# Nanobody design against a CPXCG motif-containing protein

The target is a CPXCG motif-containing cysteine-rich protein from Gammaproteobacteria.

Target sequence: MAASLLFQKLVVLLMQEKMMNPLETVDLVCPYCSETFSLTVDCSGGDQEYTEDCSVCCAPVSIRVVIGRALEVSVERESD

Starting nanobody, numbered sequentially along the chain: QVQLQESGGGLVQAGGSLRLSCAASGSTSSINSMGWYRQAPGKQRELVAVIEDGSTDYADSVKGRFTISRDNAKNTVYLQMDSLRPEDTAVYYCNALVGGPPYRHYWGQGTQVTVSS

The two are predicted to dock like this:
């Protein structure tokens, strides 16, 4: 009883962690340095637009997130 | 790629019932879990119910009133919503969690549920 109940609680907690905050990690190519950097997006916030620094070259990039059938993320130089 | 199609939304009076359906197609063998989120105007999407391998969980606000179930033969999940309240008014989105790590989320187009008093 105790071990089975603990296992059931662990399964529920793992399931909640995966689903409660619909997070998705994506790899992007920096438009300045061409290196790959990772971004974690919280899909519960819907469509988003913000500035992020490339983790490799520190240049500011413009991030646009669209939540359609799946997560869509684009990255551009912040200014032309 | 996984495609999700919701149906069953509509207008209902408080105390009433609706049953939402979500049919999955595409690479459905890679689906780990399926669930329902809802989003009221001006709010973030919140988890309503989730099902993975027969295990289910619910948001506290809907426990005892909503039931999620899955028909694996049809790759379809259902959300039976009973004792509906005006605060249940929202767009309901089906979600499929695929692969992992990293996990991918796939979403349906949303179906409007409106509960009038």
């Amino acid at each position: 009883m105790a071990a089975s109940l603990l296992f059931q609680k662990l399964v529920v907690l793992l399931m909640q962690e995966k689903m409660m905050n619909p997070l998705e990690t994506v790899d992007l190519v920096c438009p300045y340095c061409s290196e790959t950097f990772s971004l974690t997006v919280d899909c519960s916030g819907g469509d988003q637009e913000y500035t992020e620094d490339c983790s490799v070259c520190c240049a500011p990039v413009s991030i646009r997130v669209v939540i359609g059938r799946a997560l869509e993320v684009s990255v551009e130089r912040e200014s032309d | 790629q996984v495609q999700l199609q919701e149906s069953g939304g509509g207008l209902v009076q408080a105390g009433g019932s609706l049953r939402l359906s979500c049919a999955a197609s595409g690479s459905t063998s890679s689906i780990n879990s399926m669930g329902w989120y809802r989003q009221a105007p001006g709010k973030q999407r919140e988890l309503v119910a989730v099902i993975e391998d027969g295990s289910t969980d619910y948001a506290d606000s809907v426990k005892g009133r909503f039931t999620i179930s899955r028909d694996n033969a049809k790759n379809t999940v259902y959300l039976q919503m009973d004792s509906l309240r005006p605060e249940d008014t929202a767009v309901y989105y089906c979600n499929a969690l695929v692969g992992g790590p990293p996990y991918r989320h796939y979403w349906g187009q949303g179906t409007q549920v409106t509960v009038s008093s």

Every structure and outcome here comes from computational prediction, with nothing measured at the bench.

## 1. What does M34D/G35Y/S55G do to the starting design?

The calculation strongly disfavors it. Binder M34 and G35, in CDR1, only graze target M19, and S55, in CDR2, grazes target M15. The variant has no reliable pose. Added charge or bulk beside a methionine may be responsible, but the changes cannot be separated.

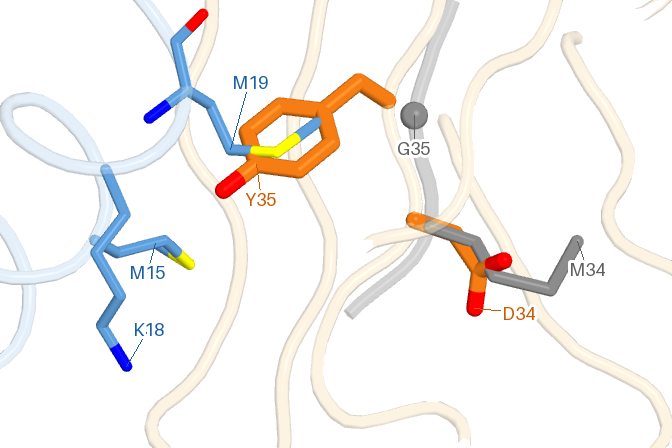
G35Y and M34D, overlaid on the earlier pose near M15, K18 and M19, with old side chains gray, new ones orange and target residues blue. Dashes in these pictures mark polar contacts in a single prediction; the text follows the consensus of the predictions, so the two can differ.

## 2. How does V50E/D57G/Y106F fare?

It is heavily disfavored. In the incumbent, the best design so far, V50 rests on the target's helical M15 and M19, D57 hydrogen-bonds to target Q16, and Y106 lies against target A70. No dependable complex emerges, possibly because glutamate is costly to bury between methionines.

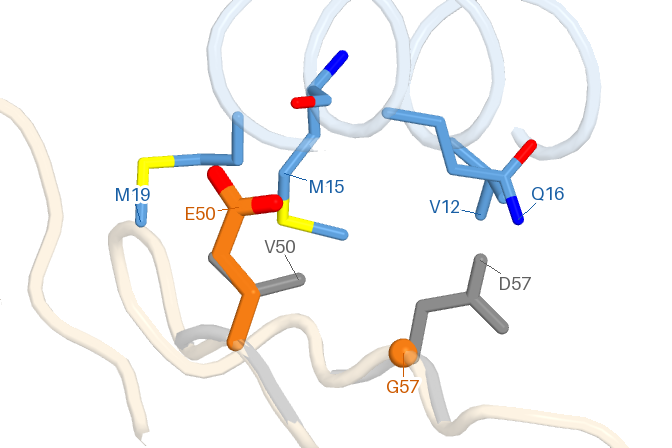
V50E and D57G, overlaid on the earlier pose near target V12, M15, Q16 and M19.

## 3. What about I51G/T56V/H105L?

The calculation again disfavors the variant by a wide margin, leaving its placement uncertain. Binder I51 and T56 have little target contact, whereas H105, in CDR3, sits on target P22 and hydrogen-bonds through its backbone to E24. Either disturbing that site or hollowing out the nanobody at I51 could matter.

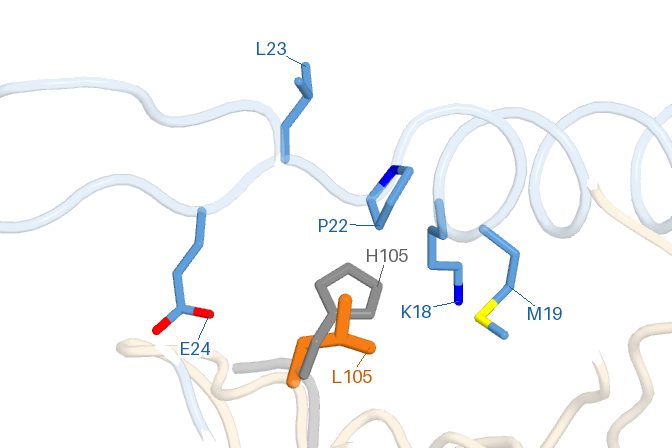
H105L, overlaid on the earlier pose near target P22, L23 and E24.

## 4. What happens with D57V alone?

This change is favored by the calculation. The CDR2 aspartate contacts only target Q16, while valine gives up the hydrogen bond and spreads across V12, M15 and Q16. Covering this largely nonpolar helix face appears to be worth more than the polar bond. The variant becomes the incumbent.

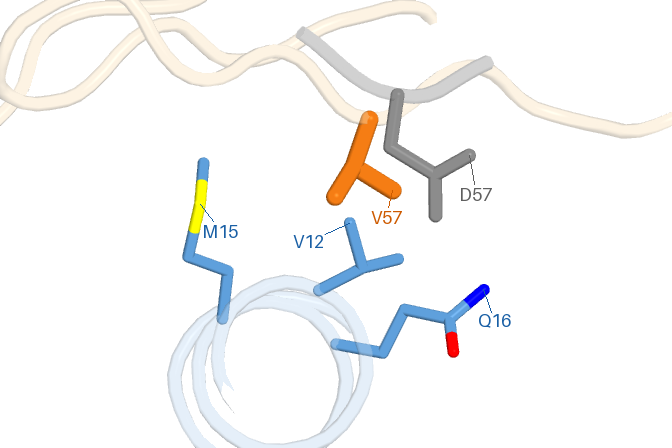
D57V beside target V12, M15 and Q16.

## 5. How is V50G received?

The calculation favors it, and it is carried forward. Valine leans on target M19, whereas glycine scarcely reaches M15 or M19. Binder Y37 and L97 also lose packing with M19, and S55 with M15. These losses do not explain the gain, though glycine might let the helix settle differently.

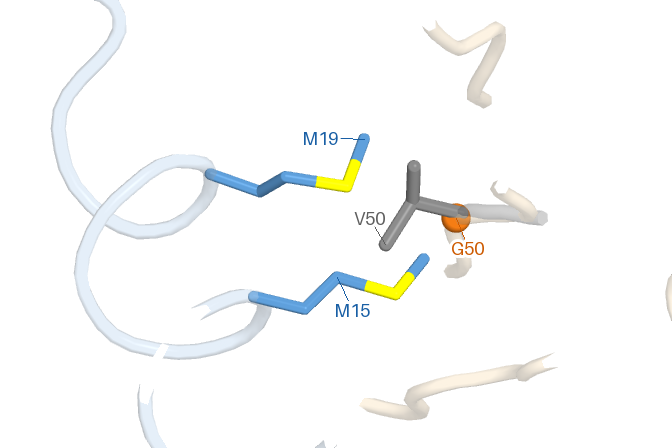
V50G beside target M15 and M19.

## 6. Does R104M make a difference?

The calculation is indifferent, so the incumbent stays. The CDR3 arginine forms a salt bridge with target E24, which methionine only brushes. The bridge seems dispensable, perhaps because water competes for both charges.

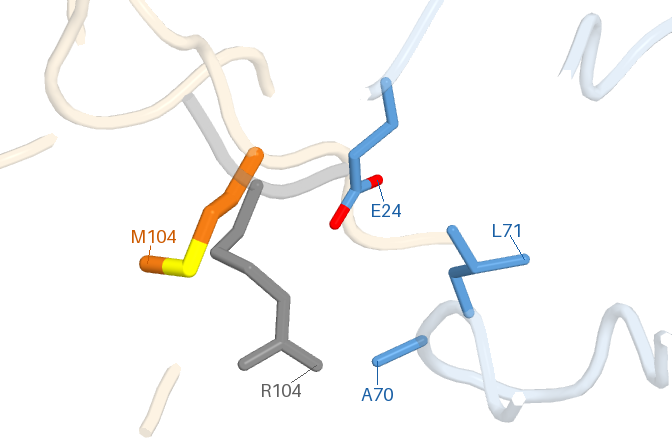
R104M near target E24, A70 and L71.

## 7. Where does G50A/R104I/H105R lead?

It is sharply disfavored and yields no trustworthy pose. The changes add a methyl near target M15 and M19, remove the bridge to E24, and replace a histidine that lies on P22 and hydrogen-bonds to L23 and E24. Trial 6 makes the lost bridge an unlikely sole cause.

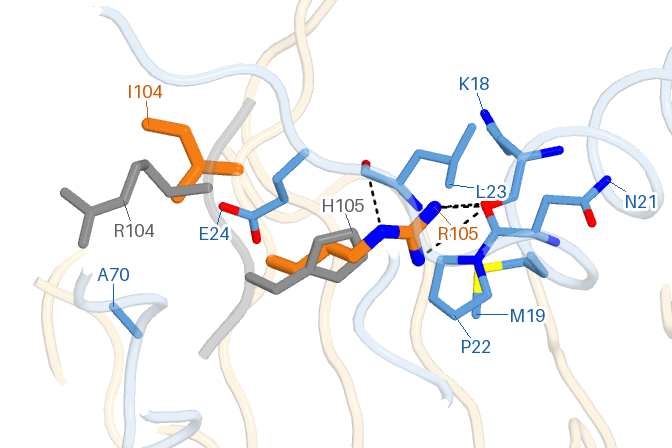
H105R and R104I near target P22, L23 and E24.

## 8. What comes of G35R/I51L/Y106N?

The calculation strongly disfavors this combination and cannot place it with confidence. Binder G35 lies close to target M19, I51 skims M15 and M19, and Y106 covers A70. Arginine may crowd the methionine, or asparagine may cover the alanine poorly.

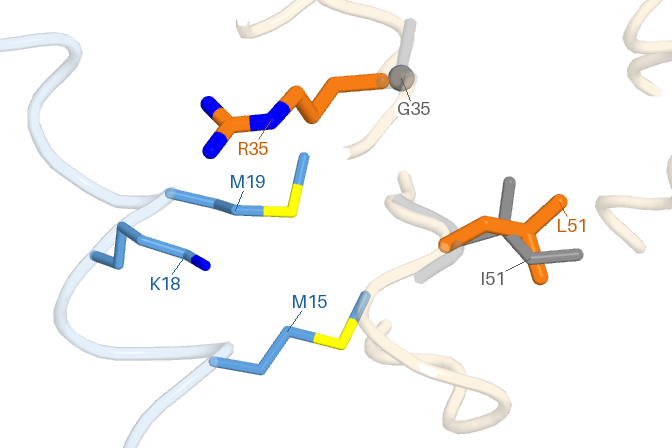
G35R and I51L, overlaid on the earlier pose near target M15, K18 and M19.

## 9. How does S33E/E52S/Y103R compare?

It is neither favored nor disfavored, and is not kept. Binder S52 still touches target M15 but loses the glutamate's salt bridge to K18. The new E33 supplies one instead and lies against M15 and M19, while R103 brings a like charge near K18. Gains and losses may cancel.

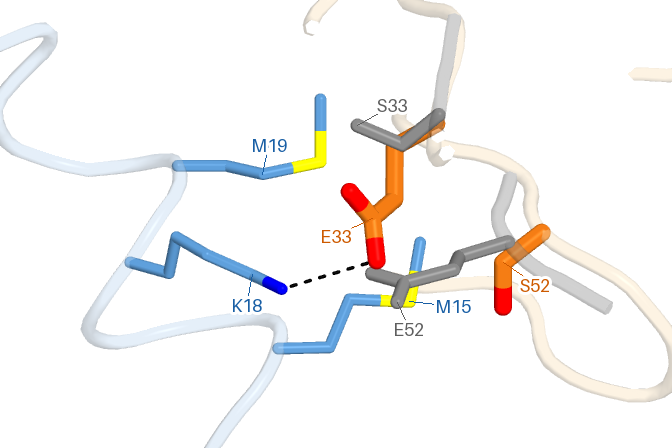
S33E and E52S beside target M15, K18 and M19.

## 10. What does G50A do by itself?

The calculation disfavors it severely. A single methyl, added where glycine skims target M15 and M19, leaves no credible pose and could suffice to account for trial 7. Simple crowding is an incomplete explanation, because the larger valine holds a pose in earlier designs. The contacts leave this unresolved.

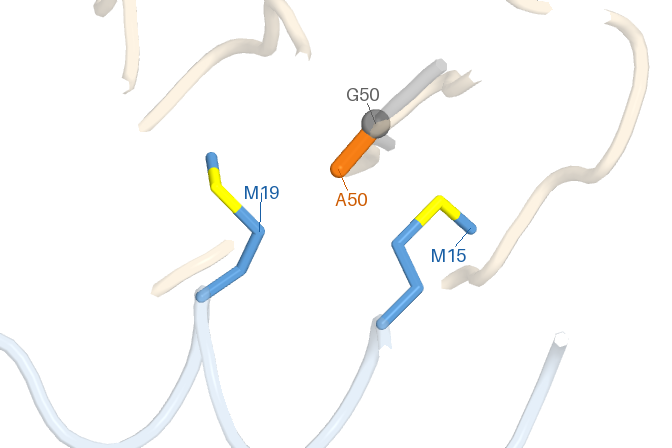
G50A beside target M15 and M19.

## 11. And E52L/Y58K/R104G?

This variant is heavily disfavored, with no reliable pose. It removes the salt bridges from binder E52 to target K18 and from R104 to E24, and puts lysine where Y58 grazes target Q16. Unlike trial 9, it offers K18 no replacement acid, which may contribute.

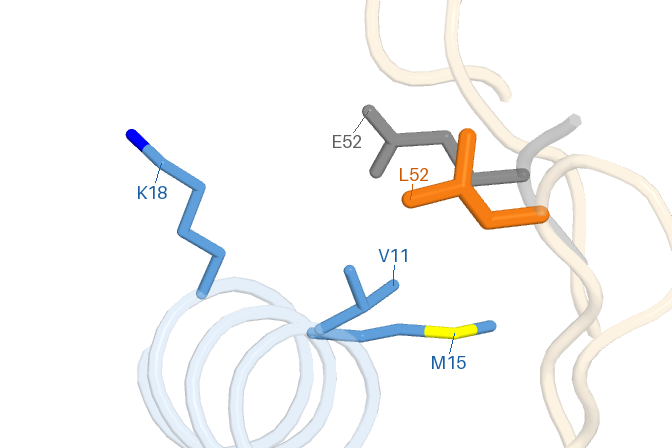
E52L near target V11, M15 and K18.

## 12. What is the effect of S55R/Y58T/G99E?

The calculation favors it, making it the new incumbent. Where serine only skims target V11 and M15, R55 lies against V11, plausibly using its hydrocarbon stem. Binder T58 loses the tyrosine's faint contact with Q16, and position 99 has no lasting contact before or after. The added packing could explain the gain, but no variant isolates it.

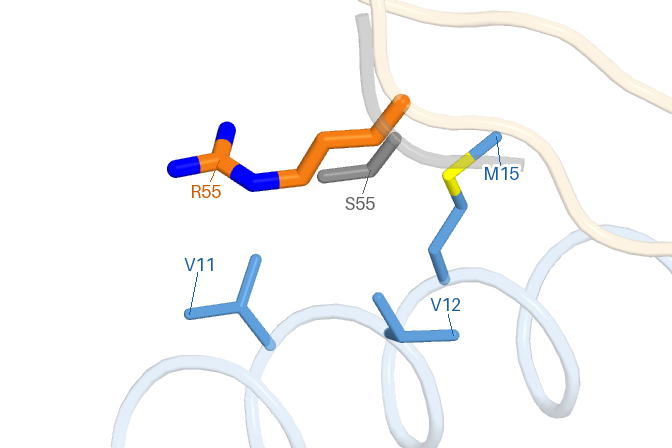
S55R beside target V11, V12 and M15.

## 13. Does Y103F matter?

The calculation shows no real preference, and the incumbent remains. Either ring only brushes target E24, so the hydroxyl appears to contribute little. Binder Y37 regains packing on target M19 without evident benefit.

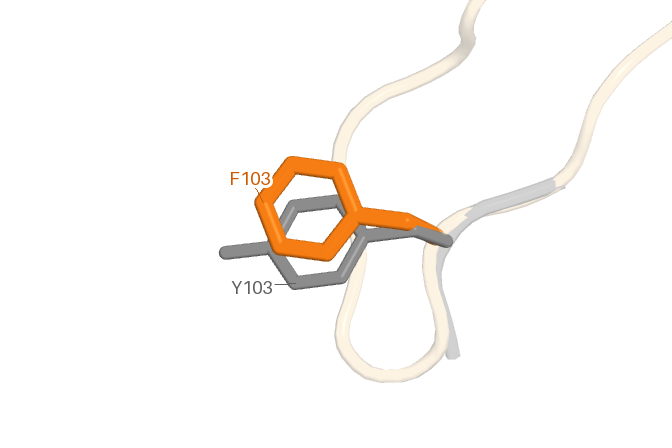
Y103F, with no target residue close enough to be drawn.

## 14. What follows from G35S/I51T/L97I?

The outcome is essentially level, so these changes are dropped. Binder positions 35 and 51 stay at the fringe of the target's methionines, and I97 meets K18 as leucine does. Elsewhere, R55 gains packing on target M15 and Y103 on K18, while W107 loses its packing on R69. These modest substitutions seem tolerated together.

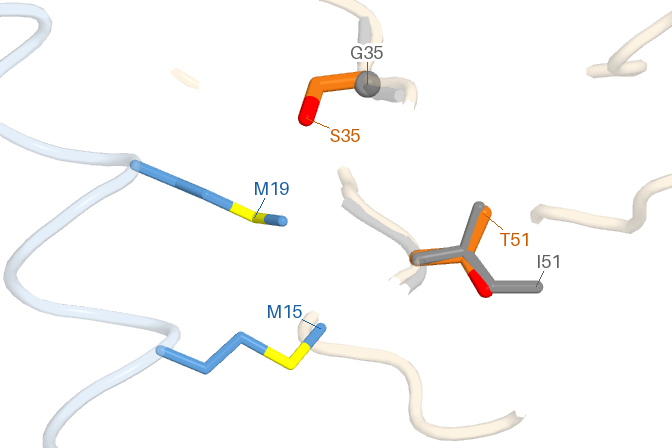
I51T and G35S near target M15 and M19.

## 15. How does V57D fare in this background?

It is disfavored by the calculation. Aspartate recovers the hydrogen bond to target Q16 but surrenders valine's contact with M15, and binder L47 loses its packing on target M20. Mirroring trial 4, this suggests that nonpolar coverage suits the site better. V57 stays.

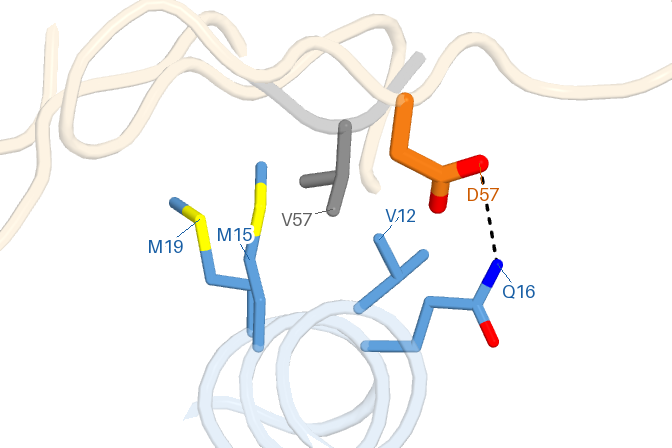
V57D beside target V12, M15, Q16 and M19.

## 16. What about G35R/I51F/L97V?

The calculation strongly disfavors the set and finds no convincing pose. Two side chains grow near target M19, while the one resting on K18 shortens. Arginine or tyrosine at binder position 35 always accompanies a lost pose, whereas serine does not. That suggests limited room, although other changes are present each time.

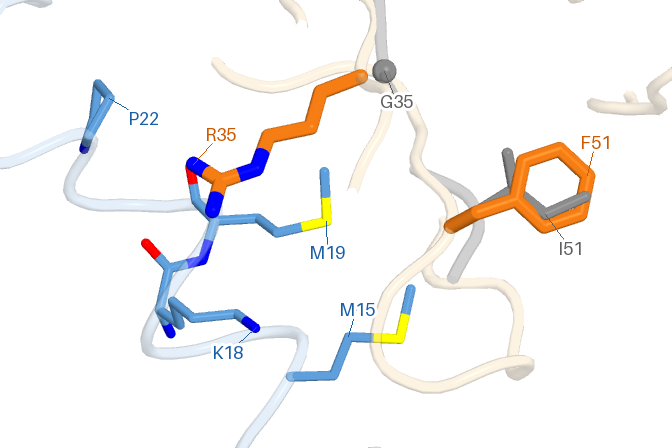
G35R and I51F, overlaid on the earlier pose near target M15, K18, M19 and P22.

## 17. What does S33Y bring?

The calculation rates it about even, and it is not adopted. Serine hardly reaches target M19, while tyrosine lies against both K18 and M19, and binder R55 gains packing on M15. The extra contact brings no clear advantage, for reasons the structure does not reveal.

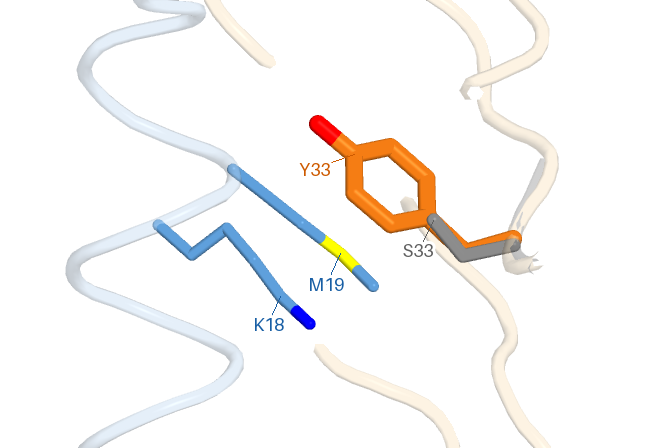
S33Y beside target K18 and M19.

## The resulting design and what the target wants

The best design overall is the variant from trial 12, carrying V50G/S55R/D57V/Y58T/G99E. The calculation favors it greatly over the start, with moderate confidence in its predicted interface.

Final sequence: QVQLQESGGGLVQAGGSLRLSCAASGSTSSINSMGWYRQAPGKQRELVAGIEDGRTVTADSVKGRFTISRDNAKNTVYLQMDSLRPEDTAVYYCNALVEGPPYRHYWGQGTQVTVSS

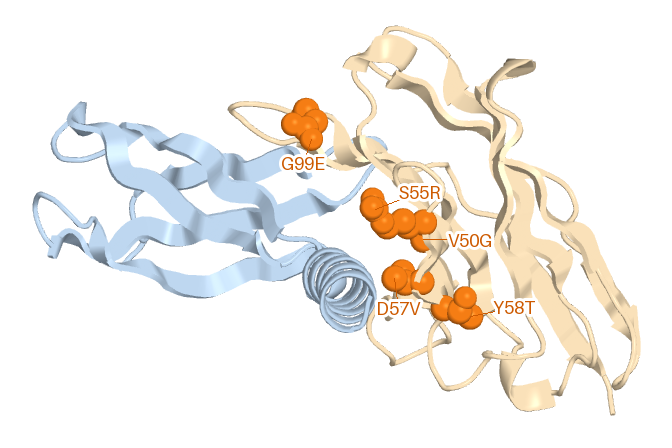
The final complex, with the target pale blue, the binder pale orange and side chains that differ from the start as orange spheres.

Along the target's helix, the predictions favor nonpolar coverage: binder V57 on M15 and Q16, and L47 on M19 and M20. R55 reaches target V11, though its benefit is shown only together with T58 and E99. Glycine is the preferred residue among those tried at binder position 50. Target K18 meets binder E52, N32 and L97, and every design with a reliable pose keeps an acid beside it.

The other side of the modelled interface relies on binder Y37, H105 and W107 around target P22, with Y106 on A70. Backbone hydrogen bonds join binder R45 to target S44 and binder W107 to target R69. None of these positions is tested alone, so keeping them is the cautious choice.

Binder positions 33, 103 and 104 appear more forgiving, and neither extra packing at 33 nor the salt bridge at 104 earns a clear preference. The predictions argue against aspartate at 57 and alanine at 50 and, less directly, against bulky residues at 35 or leaving target K18 without an acidic partner.